The target is a TIGR03757 family integrating conjugative element protein from Pseudomonas.

Target sequence: MFNPLPPSWRAVPLLVVALATGTAHAETWAITDSAHPLTSVPADVRVIKLDDQQRIEEQLSRELPPNPHQAALAARRLMSTPAGAALMQQLATAQQGNADAWSVGVSKVPAVVVDRRYVVYGQPDVATAMQTINRARGQ

Starting minibinder sequence: SLEVLSRALDALAPTKKSKRLRRLYGRYARAVLERVDRDDEVLDLRNPRQREGFPEIDREIRAALAA

Predicted starting complex, target first:
Amino acid sequence: MFNPLPPSWRAVPLLVVALATGTAHAETWAITDSAHPLTSVPADVRVIKLDDQQRIEEQLSRELPPNPHQAALAARRLMSTPAGAALMQQLATAQQGNADAWSVGVSKVPAVVVDRRYVVYGQPDVATAMQTINRARGQ
Amino acid sequence: SLEVLSRALDALAPTKKSKRLRRLYGRYARAVLERVDRDDEVLDLRNPRQREGFPEIDREIRAALAA
Repeated sequence: MFNPLPPSWRAVPLLVVALATGTAHAETWAITDSAHPLTSVPADVRVIKLDDQQRIEEQLSRELPPNPHQAALAARRLMSTPAGAALMQQLATAQQGNADAWSVGVSKVPAVVVDRRYVVYGQPDVATAMQTINRARGQ
Repeated sequence: SLEVLSRALDALAPTKKSKRLRRLYGRYARAVLERVDRDDEVLDLRNPRQREGFPEIDREIRAALAA
């Protein structure tokens, strides 16, 4: 009984192809603001609030002196504190949310977007909006 | 107060590009929030006829991203 050694470079596994054909998972975003509360939001849905950037900017504005030069200096000092750094991270996250909503073409709220492509406007019940999209796609 | 905030955030911005984009994404967000929602039809955002967009704001954002 003789088992020949396989040539290492001729036995290239197809593992990469199998990984590429893994189960696709739909990506769902719910885009809204403080005036349009959402309901039935599944845990894996990303919520984007378009008024967060302005709200955080207004909070920062209230914490700054009215003189623009003094405000710029105070903003720099604020950034050296943990609370100020956390607030600026929240502002950056809010800006990224607005950028992401823009990139997929959202123009109204509330909006439920599936796979960065299919949208339902005016349905604050996120699970219902997702089901409406799935039915329209034949899913 | 909005002018004071704008100057303070400009002082913290690492680039002209990041300053422009912050302001432009803020304009986009405010423009979205001014629209009245009247439709729950499923739309395809890859279809240009089914996107309502904001022609001036969209043009400025695309220009800023390309810079």

All structures here, and the effects of every substitution, are computed predictions rather than measurements.

The first design changes L to R at position 43, in the binder's strand, where the leucine lies against target Y121 and forms a backbone hydrogen bond with target V119. It scores about level with its parent, the starting sequence, which stays in place. The arginine keeps both interactions, although its charge comes near the target's positive K108. Backbone pairing does not require a particular side chain, which may explain the tolerance.

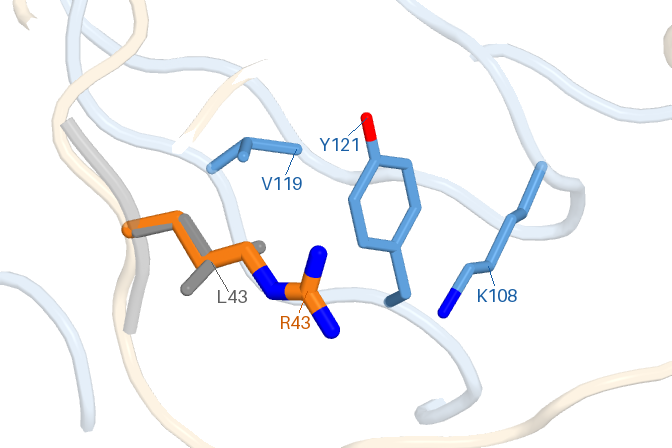
L to R at position 43, with the old side chain in gray, the new one in orange, and target K108, V119 and Y121 in blue. Throughout, dashed lines are the polar contacts of just the one model drawn; the text counts only contacts that most of the models share.

Next is I to S at position 61, in the binder's third helix, where the isoleucine rests on target W102. This design scores below the parent and is dropped. Serine still reaches W102, but a small polar side chain probably covers the broad tryptophan ring less well. Farther away, binder L33 loses touch with target L50 and V109.

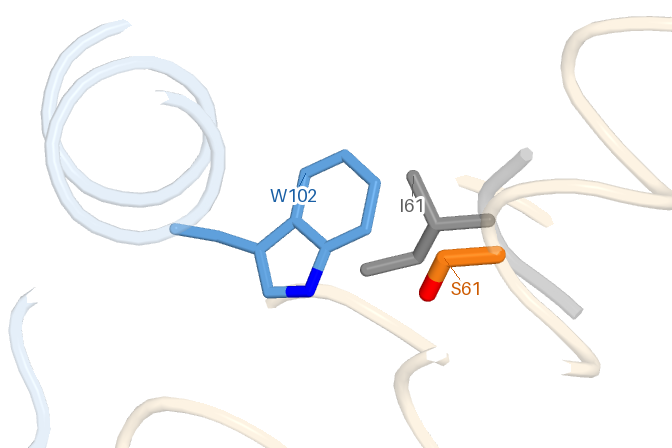
I to S at position 61, beside target W102.

In the first helix, V to I at position 4 enlarges a residue that only grazes target L64, P65, P66 and A71. The score hardly moves, and the parent stays. Isoleucine settles against target P66, but one extra methyl group at this peripheral spot seems to add little.

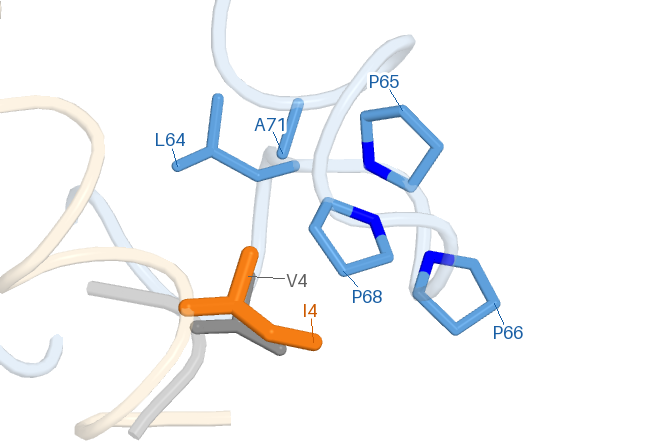
V to I at position 4, with target L64, P65, P66, P68 and A71.

D to A at position 37 alters the loop after the second helix, where the aspartate brushes target K108, V109, P110 and G122. The design scores above the parent and takes its place. Alanine now sits against K108. The aspartate had no salt bridge with that lysine, so removing it may let the loop lie close to the target without the cost of partly burying a charge.

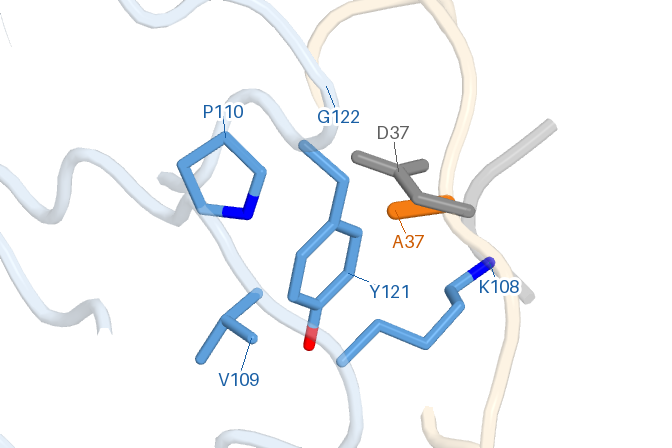
D to A at position 37, among target K108, V109, P110, Y121 and G122.

With A37 carried forward, the next substitution is Y to N at position 25. This tyrosine, on the second helix, contacts target A99 and W102. The result scores below the parent, so the tyrosine is kept. Asparagine retains the A99 contact but loses W102, which suggests that the position needs a large side chain to reach the tryptophan.

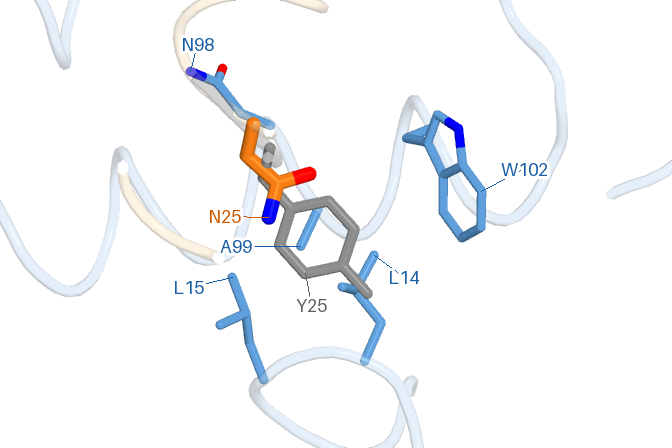
Y to N at position 25, with target L14, L15, N98, A99 and W102.

Farther along that helix, V to H at position 32 replaces a valine nestled among target L50, S107 and K108. This design scores below the parent and is set aside. Histidine makes only a glancing contact with target D33, and the neighboring binder L33 comes away from target D33, L50 and D51, although binder Y25 picks up target N98. The larger, more polar ring probably fits poorly where the compact valine sat.

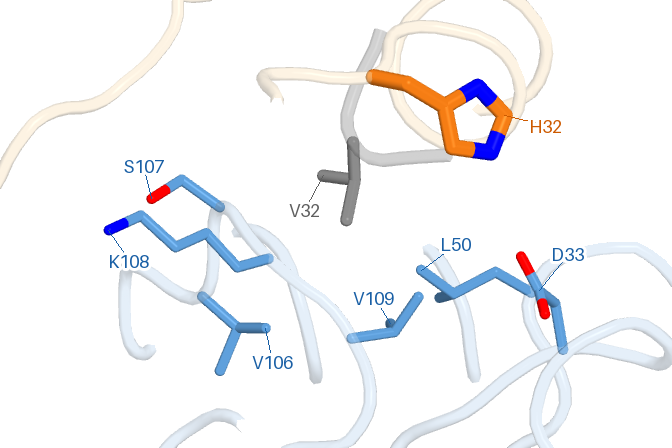
V to H at position 32, with target D33, L50 and V106 through V109.

Two substitutions now come together: L to Y at position 45 and I to E at position 61. Binder L45, just past the strand, touches target G105, R117 and V119 and shares a backbone hydrogen bond with R117, while I61 lies on target W102. The pair scores far below the parent, and neither is kept. Tyrosine preserves the backbone bond and adds a hydrogen bond to target Y121, but gives up the packing against R117. Glutamate still meets W102, yet binder R62 and L65 both lose that ring. A charge beside the tryptophan is a plausible cause, in line with the earlier serine, though the two substitutions cannot be separated here.

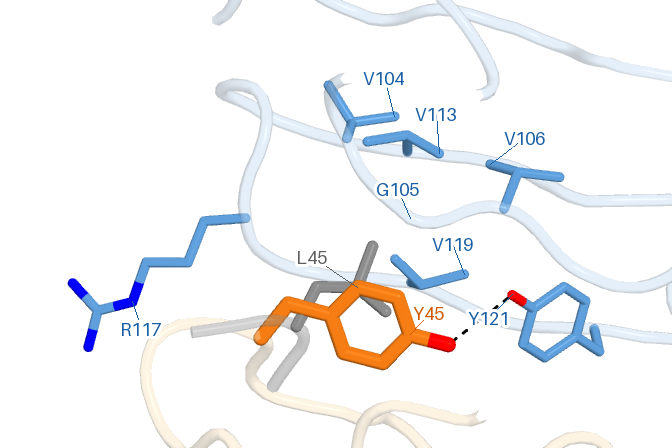
L to Y at position 45, with nearby target residues including G105, R117, V119 and Y121.

Another design combines V to L at position 4 with R to Q at position 51. The valine skims target P66 and A71, and the arginine, in the loop before the third helix, skims target V104 and G105. It scores much the same as the parent, which is retained. Both new side chains remain marginal, leucine near target P68 and glutamine near G105. Added contacts from binder L2 to target E57 and from binder L45 to target V104 bring no clear benefit.

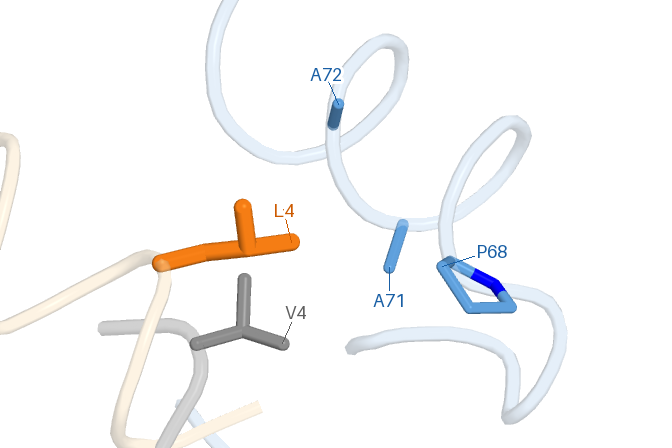
V to L at position 4, with the old binder laid onto the new pose near target P68, A71 and A72.

L to R at position 2 changes a residue that leans on target E58 near the start of the first helix. The design scores on a par with the parent and is not adopted. Arginine might be expected to pair with the glutamate, but it finds no consistent partner on the target. The leucine's contact apparently contributes little.

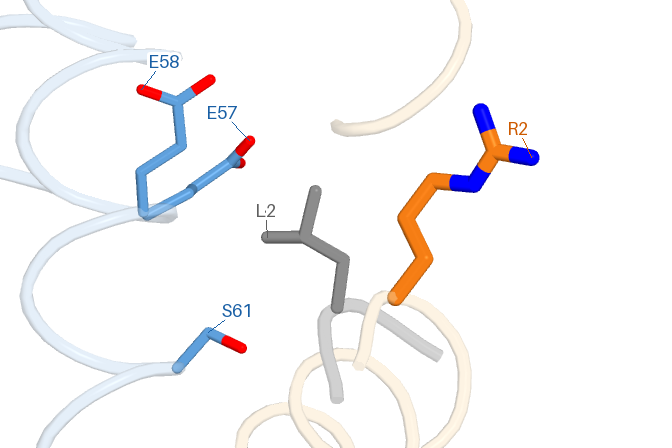
L to R at position 2, near target E57, E58 and S61.

The next design pairs L to P at position 5 with D to V at position 40. In the parent, L5 lies against target E57, L60 and S61, and D40, in the loop before the strand, forms a salt bridge with target K108. Together they score above the parent, and both are carried forward. Proline touches the same target residues as leucine, while valine only brushes target V120 through Q123. Around them, the interface shifts. Binder E41 takes over the K108 salt bridge, binder R35 gains a backbone hydrogen bond with target V109, and binder V36 meets target H36, while binder V42 leaves target T132, I133 and A136. A better-seated loop may explain the gain, especially as proline usually strains a helix, but neither substitution is tested alone.

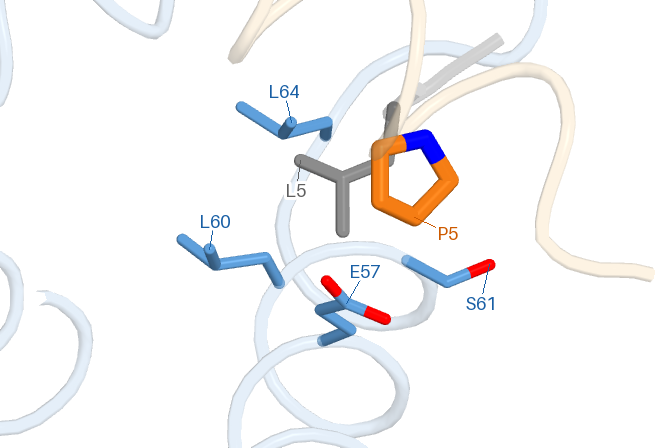
L to P at position 5, facing target E57, L60, S61 and L64.

S to E at position 18 puts a charge on the second helix, at a site with no lasting target contact. The score is essentially unchanged, so serine stays. The glutamate does not engage the target either, which probably explains why it makes no difference.

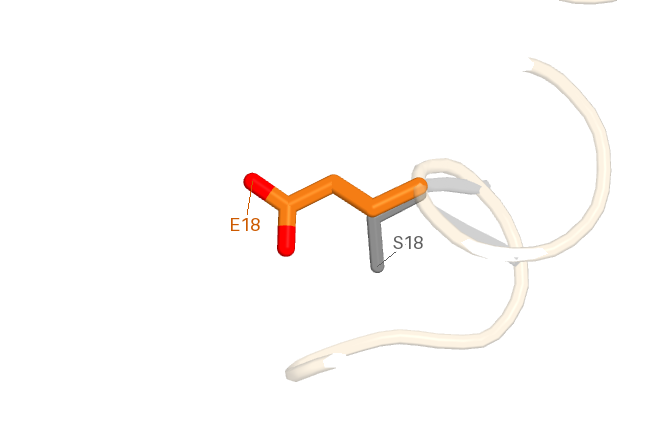
S to E at position 18, with no target residue close enough to be drawn.

V to H at position 32 now appears alongside R to T at position 51. The valine still sits among target L50, S107 and K108, and the arginine lightly touches target W102 through G105. This design scores below the parent and is discarded. Threonine has no stable contact, but this time histidine has many: it meets target L50 and V106 through V109, and hydrogen bonds to the backbones of V106 and K108. Even so, binder L33 again loses target D33, L50 and D51. That loss is common to both histidine designs, suggesting that the ring disturbs its neighbor however well it fits itself, although the threonine may also contribute here.

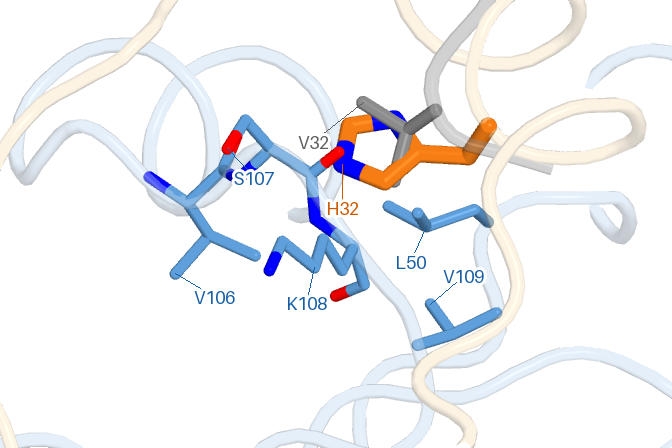
V to H at position 32, among target L50, V106, S107, K108 and V109.

Then come P to A at position 5 and K to A at position 19. The proline contacts target E57, L60 and S61, whereas the lysine, on the second helix, has no regular partner on the target. The design scores above the parent and becomes the new one. A5 keeps L60 and S61, A19 stays clear of the target, and binder L2 gains a backbone hydrogen bond to target S61. Alanine favors helices and restores the backbone NH that proline lacks, so a more regular first helix is a reasonable explanation, though position 19 may share the credit.

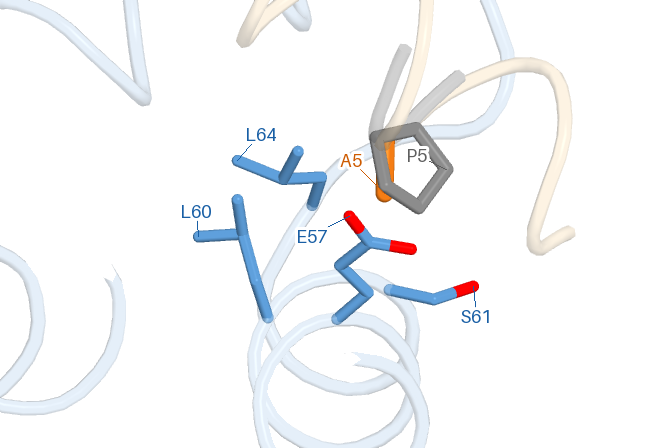
P to A at position 5, facing target E57, L60, S61 and L64.

E to L at position 52 swaps a charged loop residue, now only just in reach of target S107 and K108, for a hydrophobic one. It scores about even with the parent and is left behind. Leucine merely grazes S107 and seems to find no nonpolar surface to cover.

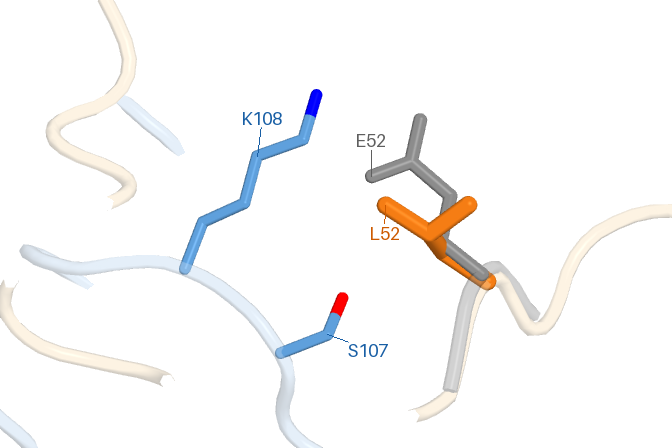
E to L at position 52, near target S107 and K108.

L to A at position 2 is combined with V to R at position 36. The leucine touches target E57 and E58 and bonds through its backbone to target S61, and the loop valine rests on target H36. The combination scores close to the parent, which remains unchanged. Alanine keeps the interactions at position 2. Arginine adds a salt bridge with target D33, a hydrogen bond to H36 and contact with target V109, and the first helix also gains contacts. The contacts alone do not explain the flat result, though the cost of ordering and desolvating a long, charged side chain may offset them.

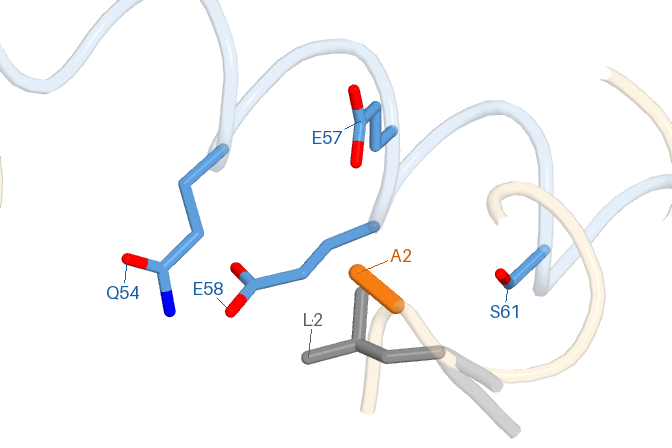
L to A at position 2, with target Q54, E57, E58 and S61.

In the strand, E to V at position 41 replaces a glutamate that forms a salt bridge with target K108 and a backbone hydrogen bond with target Y121. This design scores roughly the same as the parent, so the glutamate stays. Valine loses the salt bridge but preserves the backbone bond, suggesting that the charge pair is dispensable.

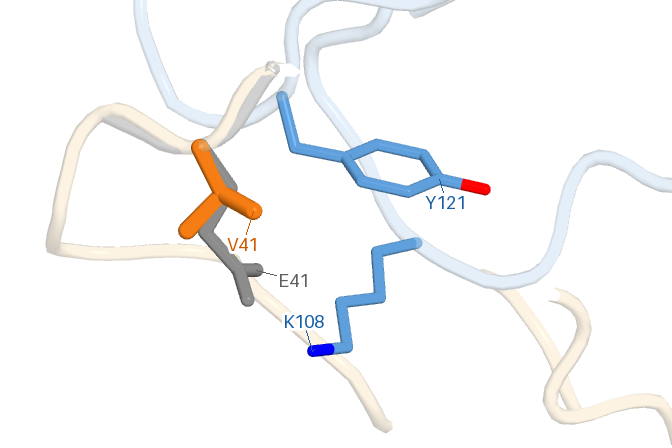
E to V at position 41, beside target K108 and Y121.

The best design overall is the one that introduces alanine at positions 5 and 19. Relative to the start, it carries L to A at position 5, K to A at position 19, D to A at position 37 and D to V at position 40. It scores far above the starting design, and its interface is predicted with confidence.

Best sequence: SLEVASRALDALAPTKKSARLRRLYGRYARAVLERVARDVEVLDLRNPRQREGFPEIDREIRAALAA

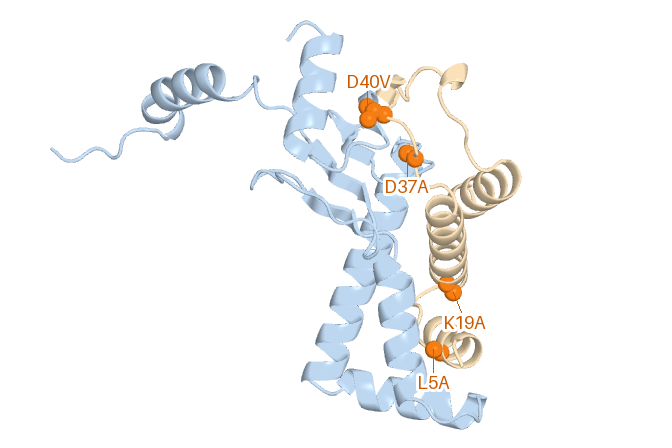
The whole final complex, with the target in pale blue, the binder in pale orange, and side chains that differ from the start as orange spheres.

Against this target, the predictions favor a binder that surrounds target W102 with large side chains. Binder Y25, Y28, I61, R62 and L65 all touch it, and D58 adds a hydrogen bond. An aromatic residue at position 25 and a hydrophobic one at position 61 are preferred to the polar replacements tried. Near target L50, the predictions favor a compact valine at position 32 that leaves binder L33 in place, and histidine there is best avoided even when it makes more contacts of its own.

Binder positions 41, 43 and 45 pair through their backbones with target Y121, V119 and R117. Positions 41 and 43 tolerate quite different side chains with that pairing intact, while leucine remains the safer choice at 45. In the loop beside target K108 and V109, the predictions favor alanine over aspartate at position 37 and, less certainly, valine at position 40. Helix-friendly alanines at positions 5 and 19 are favored as a pair. Extra salt bridges and bulkier side chains at the rim bring little predicted benefit.